The target is a surface-adhesin E family protein from an unclassified Burkholderia.

Target sequence: MKRLFAPVLVSMVLVGTAHSANWQELTRGDHVRLLVDLGSMKFDSAGFVRAWVKWEYDSPQTWTENIRYKTKVVQYNIDCRGGRFDNPAGYIYRSDGTVATSWDLPSPMKSIVPDSVADVVTTGLCAGSR

Starting nanobody, numbered sequentially along the chain: QVQLQESGGGLVQAGGSLRLSCAASGNIDSILWTGWYRQAPGKEREFVAGILLGEATNYADSVKGRFTISRDNAKNTVYLQMNSLKPEDTAVYYCAVVLRPTLRSGRVYRYWGQGTQVTVSS

Here is the predicted structure of the unmutated complex.
Amino acid sequence: MKRLFAPVLVSMVLVGTAHSANWQELTRGDHVRLLVDLGSMKFDSAGFVRAWVKWEYDSPQTWTENIRYKTKVVQYNIDCRGGRFDNPAGYIYRSDGTVATSWDLPSPMKSIVPDSVADVVTTGLCAGSR
Amino acid sequence: QVQLQESGGGLVQAGGSLRLSCAASGNIDSILWTGWYRQAPGKEREFVAGILLGEATNYADSVKGRFTISRDNAKNTVYLQMNSLKPEDTAVYYCAVVLRPTLRSGRVYRYWGQGTQVTVSS
Repeated sequence: MKRLFAPVLVSMVLVGTAHSANWQELTRGDHVRLLVDLGSMKFDSAGFVRAWVKWEYDSPQTWTENIRYKTKVVQYNIDCRGGRFDNPAGYIYRSDGTVATSWDLPSPMKSIVPDSVADVVTTGLCAGSR
Repeated sequence: QVQLQESGGGLVQAGGSLRLSCAASGNIDSILWTGWYRQAPGKEREFVAGILLGEATNYADSVKGRFTISRDNAKNTVYLQMNSLKPEDTAVYYCAVVLRPTLRSGRVYRYWGQGTQVTVSS
């Protein structure tokens, strides 16, 4: 009598945020594209949005203290109904893709100034609420 | 300019299903957001479901699990699949789009369809 013992395969159910970045163009100008990462974006029926937004420039830009960069990636926390936002984190990348500088410092939300960069970004991300 | 044509409304028994369509024409490459809204007699217009950049979806709590929004890129059409319909879903349903902002202004450019009646009988 041949008894074959098959190993018991324990299936692990991975419940997580198994998503990759999904950069989609929000808008553009002559020398820059703004993109949003739909892969990590969160929004709810109460009008709150959290998303990463990327600026891709055609040519290097100057940041503070003579840092040169070509890509800026900034997190937005947005209260679409209250017209307020915060940028709790961000990354400034050199042309070679290395991080030139970053921040991770949540602050109180502030009002969206008409026709500012924040107004453009939030207009796009708050389309359903605004 | 974007033009919207809604279709798929009608009369249905409670528990039934309908699929609404919102076909867009004109400057469709500028569309950022497409949403469904509804207005029952004597009530304010309310958000039902929306889709950002053809991918990211959001739903009102009252319709989650029953309604599904989707986009058919080949037909430039956004659908609202409505299942397990209730008499409370009776309303005129409107499709709306919002265009991409420019880098110079946060001005909202929004276009509305004419609306399609959905009636759910007991």

All structures and binding effects here are predicted by computation, not measured in a laboratory.

Compare the E55V/S105T/G106F variant with the starting nanobody, our first incumbent: which binds the target more tightly?

Result: The incumbent, by a wide predicted margin. In CDR2, valine gives up the hydrogen bonds from E55 to target N22 and Q24. In CDR3, T105 loses serine's bond to target D115, while F106 trades a backbone bond to target T123 for packing on D115 and V120. Lost polar contacts may explain the drop, but we cannot single out one mutation.

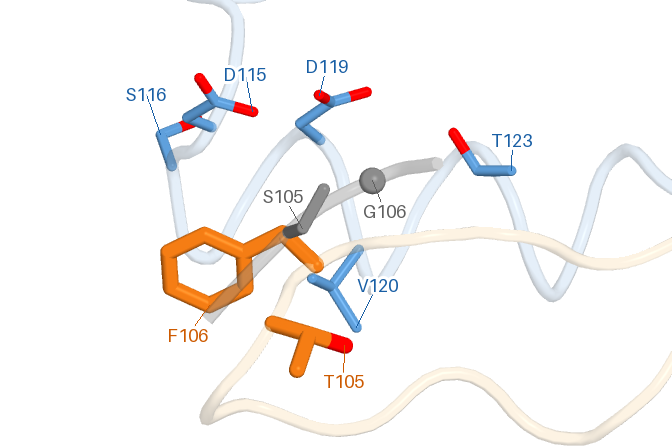
G106F and S105T near target D115, V120 and T123, with old side chains gray, new ones orange and target residues blue. Throughout, dashed lines are the polar contacts of just the one model drawn; the text counts only contacts that most of the models share.

Is L32G/E55Y/G106P tolerated without loss of affinity?

Result: Yes, predicted affinity is about unchanged, and the incumbent stays. Glycine removes CDR1 packing on target L26 and G124. Y55 replaces glutamate's hydrogen bonds with packing on target N22, L38 and G39, and P106 keeps the backbone bond to target T123 while resting on D119 and V120. Gains and losses may cancel.

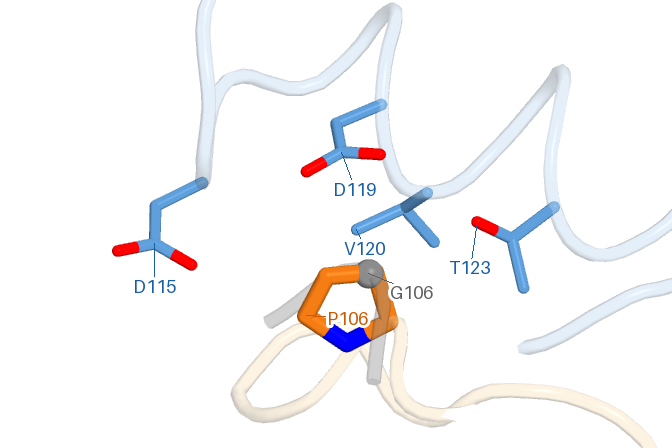
G106P beside target D119, V120 and T123.

Does E55I/L103F weaken or strengthen the binder's grip?

Result: It strengthens the predicted grip, and this variant becomes the incumbent. I55 packs on target Q24 and L38, so glutamate's hydrogen bonds appear dispensable. In CDR3, F103 still covers target T27, R28 and G29, touches V32 instead of L34, and adds a backbone bond to T27. Both side chains plausibly suit these partly nonpolar patches, though the credit cannot be divided.

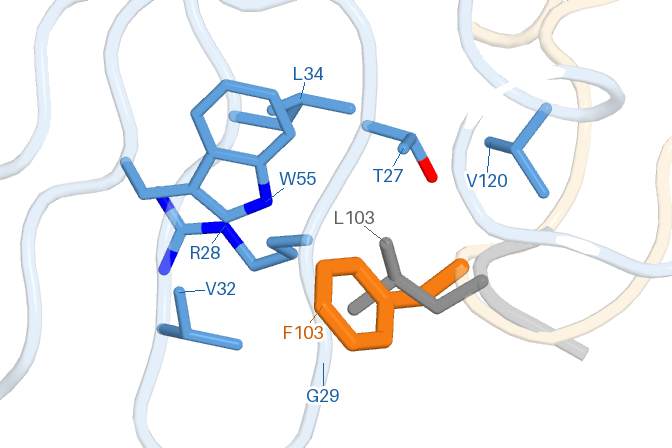
L103F among target T27, R28, G29, V32 and L34.

What about L52Y: good idea or bad idea for binding?

Result: Good idea; predicted affinity rises, and the mutation is carried forward. Leucine at this CDR2 position reached only target M41. Tyrosine packs on target L38, M41, F43, L125 and A127, and hydrogen-bonds to the backbone of G124, L125 and A127. The ring seems to fill a hydrophobic pocket while its hydroxyl finds partners at the end of a target helix.

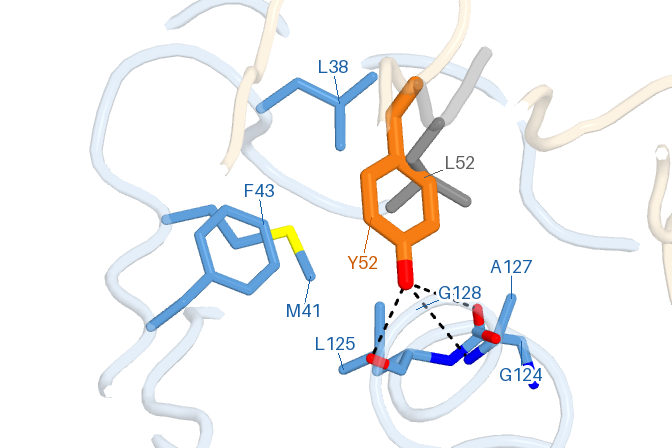
L52Y with target L38, M41, F43, G124, L125 and A127.

Is Y52T/R100Y/R110I likely to harm binding?

Result: Yes, the predicted harm is large. No reliable binding arrangement emerges, so we can only consider what is removed: the pocket-filling Y52, and CDR3 arginines that bond to the target backbone, R100 at E25 and R110 at A127. Any of these losses could matter.

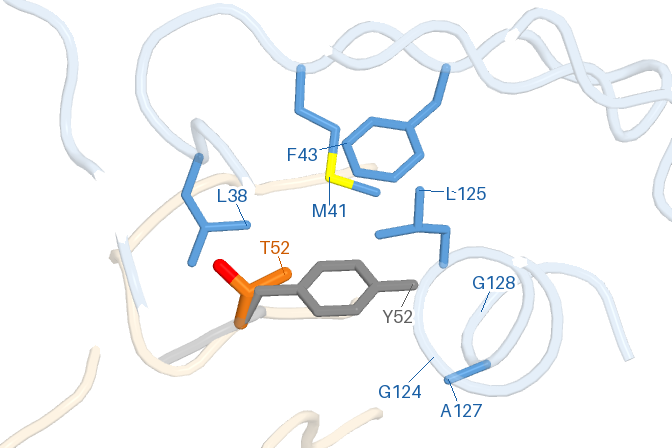
Y52T, with the variant laid onto the earlier design's pose, near target L38, M41, F43 and L125.

Which binds more tightly, the L32E/T102P variant or the incumbent?

Result: The incumbent is predicted to bind far better, and the variant cannot be placed on the target with confidence. Glutamate puts a charge where L32 packed on target L26 and G124. T102 only grazed target T27 and V120, but proline could distort CDR3. Either explanation is possible.

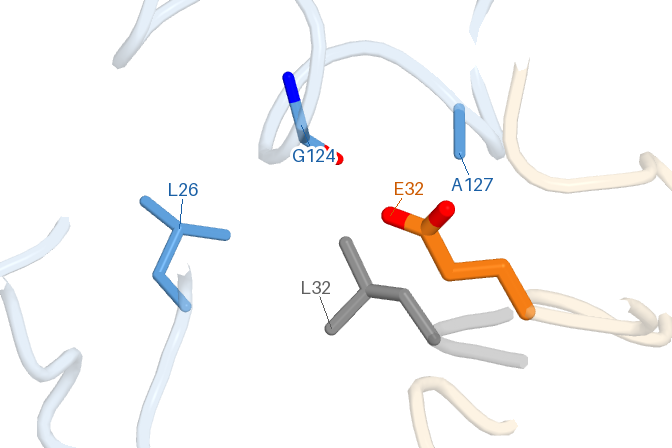
L32E near target L26, G124 and A127.

Can the binder take G106A/V108E without losing affinity?

Result: Yes, modelled affinity holds, and we keep the incumbent. A106 packs on target D119 and V120 and retains the backbone bond to T123, but loses the one glycine had to D115. In CDR3, V108 hardly reached the target, whereas E108 forms a salt bridge with target R130. Some packing on target Q24 and L26 disappears, perhaps offsetting these gains.

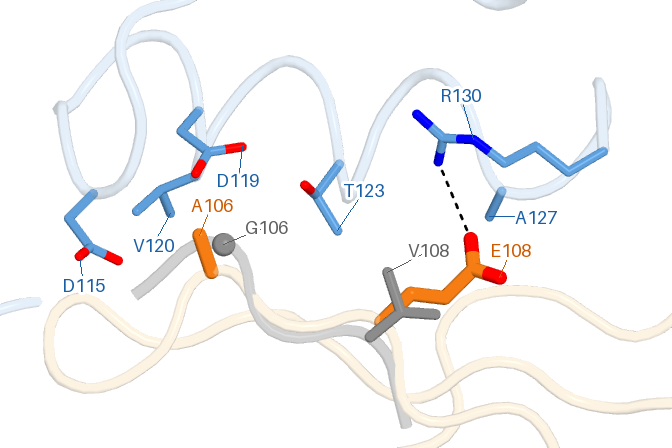
G106A and V108E with target D119, V120, T123 and R130.

Does the related set S105N/G106A/V108E loosen or tighten the grip?

Result: Neither; the predicted grip is essentially unchanged, so the incumbent remains. A106 behaves as before, N105 loses serine's hydrogen bond to target D115, and this time E108 forms no salt bridge. Since the outcome is similar, neither interaction looks decisive here.

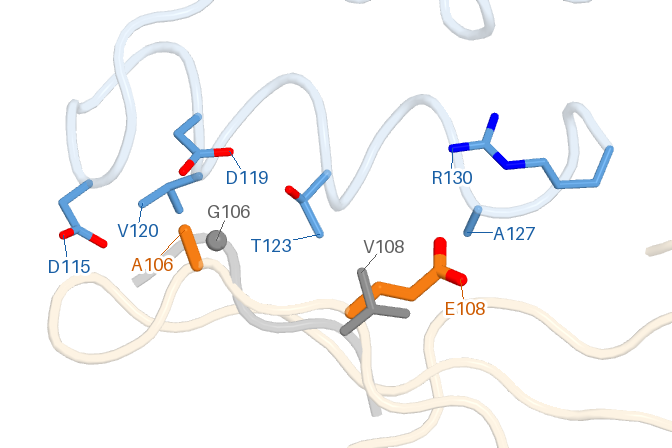
G106A and V108E, in the variant that also carries S105N, near target D115, V120, T123 and R130.

Is Y52F/I55L/T57S a good or bad idea for binding?

Result: A bad idea; predicted binding drops. F52 packs on the same target residues as tyrosine but has no hydroxyl to bond with the helix backbone. L55 loses touch with target Q24, and binder position 57 only brushes target F43 with either side chain. The missing hydroxyl is the likeliest cause, though it is not tested alone.

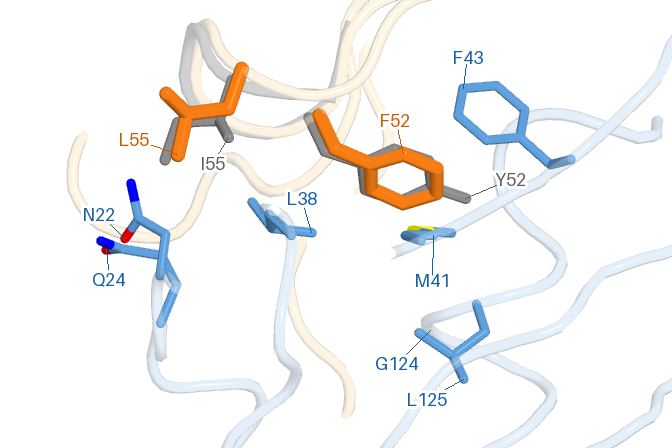
Y52F and I55L with target N22, Q24, L38, M41, F43 and L125.

Should we expect I55L/R100N to hurt binding?

Result: Yes, the predicted loss is severe, with no dependable model of the complex. The previous variant still docked with L55, so suspicion falls on R100N. Asparagine may be too short to replace an arginine that packs on target L26 and bonds to the backbone of E25.

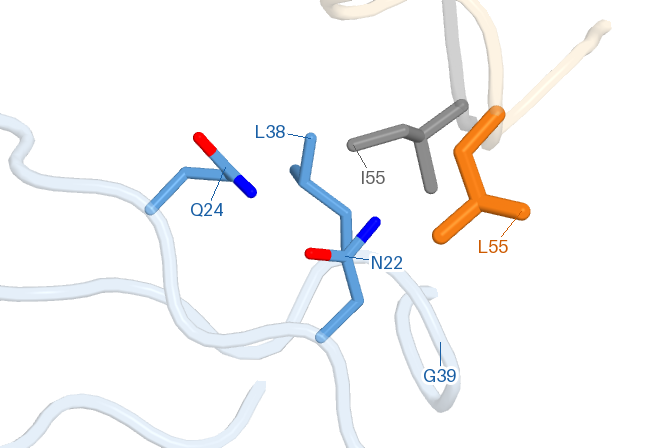
I55L near target N22, Q24, L38 and G39.

Set W33I/A56I against the incumbent: which holds the target more tightly?

Result: The incumbent, by far, in the prediction. In CDR1, I33 still touches target A127 and G128, as tryptophan did. In CDR2, I56 keeps target L38 and F43 but loses M41. Meanwhile, binder Y52 loses contact with target L38 and A127, suggesting that a smaller residue at 33, a bulkier one at 56, or both unsettle the tyrosine.

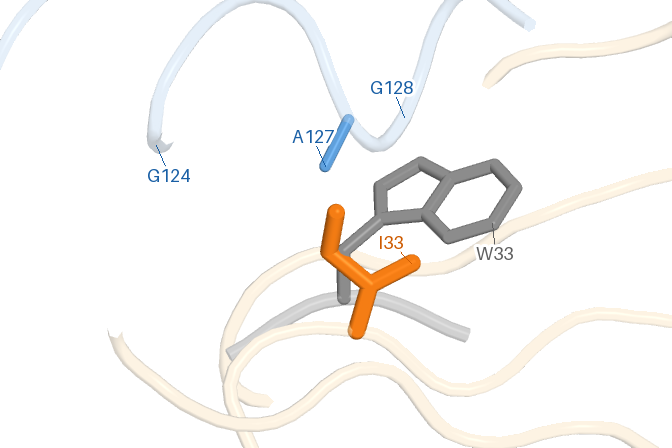
W33I beside target G124, A127 and G128.

Is R100T tolerated on its own?

Result: No, much of the predicted affinity is lost. Threonine scarcely reaches target L26 and makes no bond to the E25 backbone. Elsewhere, binder Y52 and G106 lose their bonds to target A127 and D115, respectively. This single mutation shows that R100 matters in the model, probably because its long side chain both packs and donates hydrogen bonds along the target strand.

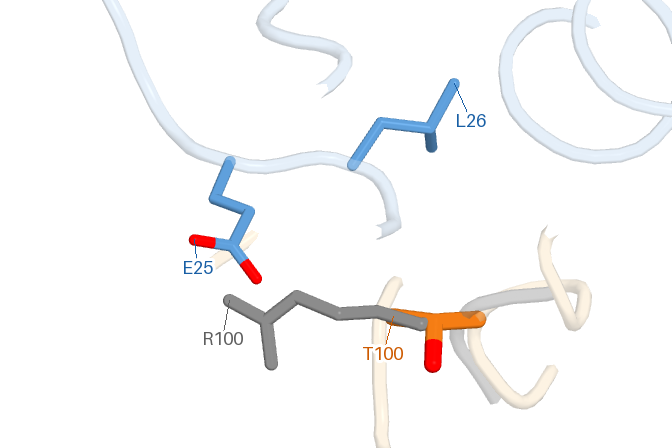
R100T next to target E25 and L26.

Would W33F/A56I/R110Y weaken or strengthen the grip?

Result: It greatly weakens the computed grip. F33 sits on target T123 and G124 instead of A127 and G128, I56 retains only target L38, and Y110 has no lasting contact where arginine bonded to the target A127 backbone. Both variants with A56I fare poorly, but both also replace W33, so their effects remain entangled.

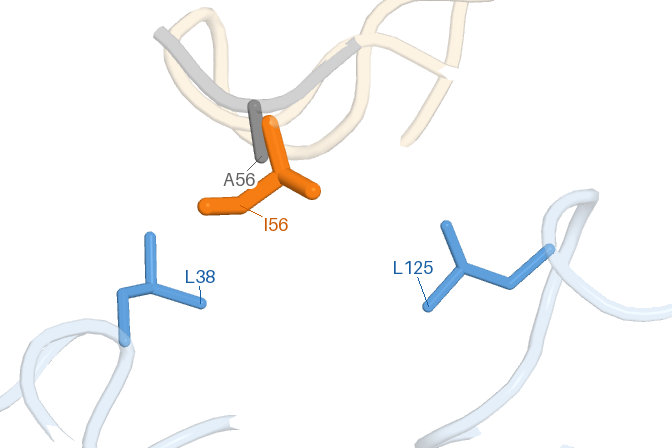
A56I, with the old binder laid onto the new pose, near target L38 and L125.

And Y52L/I55S: good or bad for binding?

Result: Bad; predicted binding falls sharply. Back as leucine, position 52 touches only target M41 and loses its bonds to the helix. Small, polar S55 merely skims target N22 and L38, where isoleucine packed. New bonds from binder Y37, R100 and R110 to the target backbone apparently cannot make up for the emptier CDR2 interface.

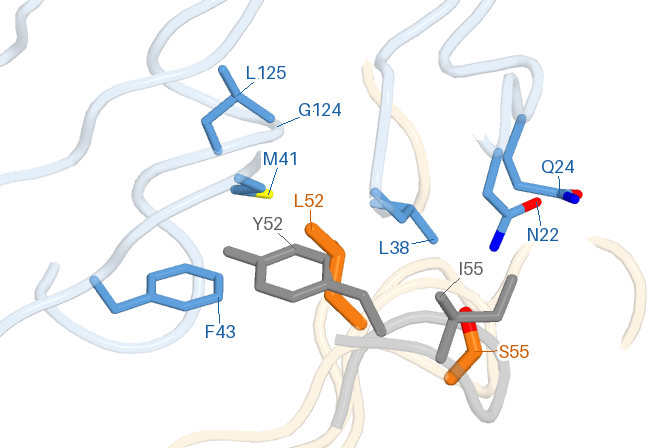
Y52L and I55S with target N22, Q24, L38, M41, F43 and L125.

Is R110P likely to be harmful?

Result: Yes, it is predicted to be very harmful. Proline cannot donate arginine's hydrogen bond to the target A127 backbone and makes no stable contact. Binder Y52 also loses its bonds to target L125 and A127. The cause could be the missing arginine, proline's constraint on the base of CDR3, or both.

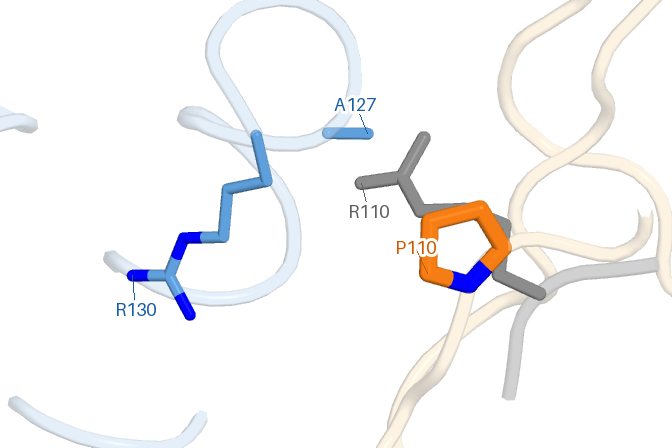
R110P near target A127 and R130.

Which binds more tightly, T102I/S105N/V108E or the incumbent?

Result: The variant is predicted to, and it becomes the incumbent. E108 packs on target T123 and forms a salt bridge with R130, while framework residues Y37 and F47 gain contacts with target A127 and G128, respectively. I102 remains marginal at the interface, and N105 gives up the bond to target D115. The charge pairing may help, but V108E brought no predicted gain alongside G106A, so the credit belongs to the combination.

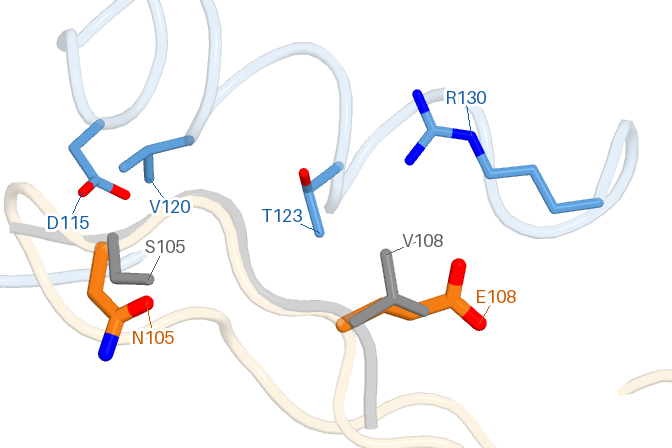
V108E and S105N with target D115, V120, T123 and R130.

Is V98I/R104H/N105L tolerated without loss of affinity?

Result: Yes, predicted affinity is about the same, and the incumbent stands. In CDR3, I98 adds target G124 to valine's contact with A127. Binder positions 104 and 105 only graze target D115 and V120 before and after, which may explain their tolerance of such different chemistry.

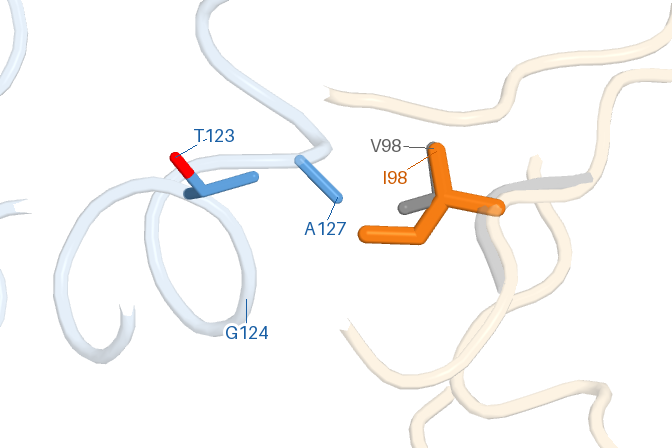
V98I beside target T123, G124 and A127.

The best design overall carries L52Y/E55I/T102I/L103F/S105N/V108E. It is predicted to bind far better than the starting nanobody, with a confidently modelled interface.

Final sequence: QVQLQESGGGLVQAGGSLRLSCAASGNIDSILWTGWYRQAPGKEREFVAGIYLGIATNYADSVKGRFTISRDNAKNTVYLQMNSLKPEDTAVYYCAVVLRPIFRNGREYRYWGQGTQVTVSS

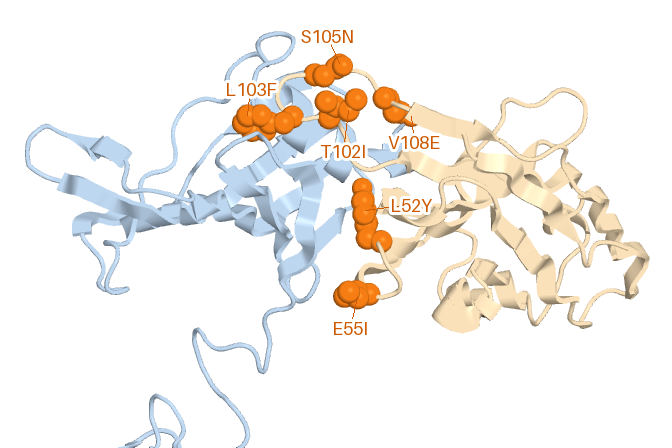
The whole final complex, with the target pale blue, the binder pale orange and side chains that differ from the start as orange spheres.

So what does this target want from a binder? The predictions favor tyrosine at binder position 52, with its ring against target L38, M41 and F43 and its hydroxyl at the backbone of G124, L125 and A127. They also favor arginine at 100, along target E25 and L26, and at 110, beside target A127. Single mutations support each of these choices, although only proline was tried alone at 110.

On evidence from combinations, the predictions favor isoleucine at binder position 55 against target N22, Q24 and L38, phenylalanine at 103 over target T27 to G29, and glutamate at 108 facing target R130, in a design that also carries I102 and N105. Binder W33 and the small A56 are best retained, while positions 104 and 105 appear permissive. At 106, glycine, alanine and proline all preserve the backbone bond to target T123.

The predictions argue against shrinking Y52 or removing its hydroxyl, shortening R100, and putting proline at 110. More tentatively, they discourage bulk at binder positions 56 and 106, and glutamate at 32 together with proline at 102.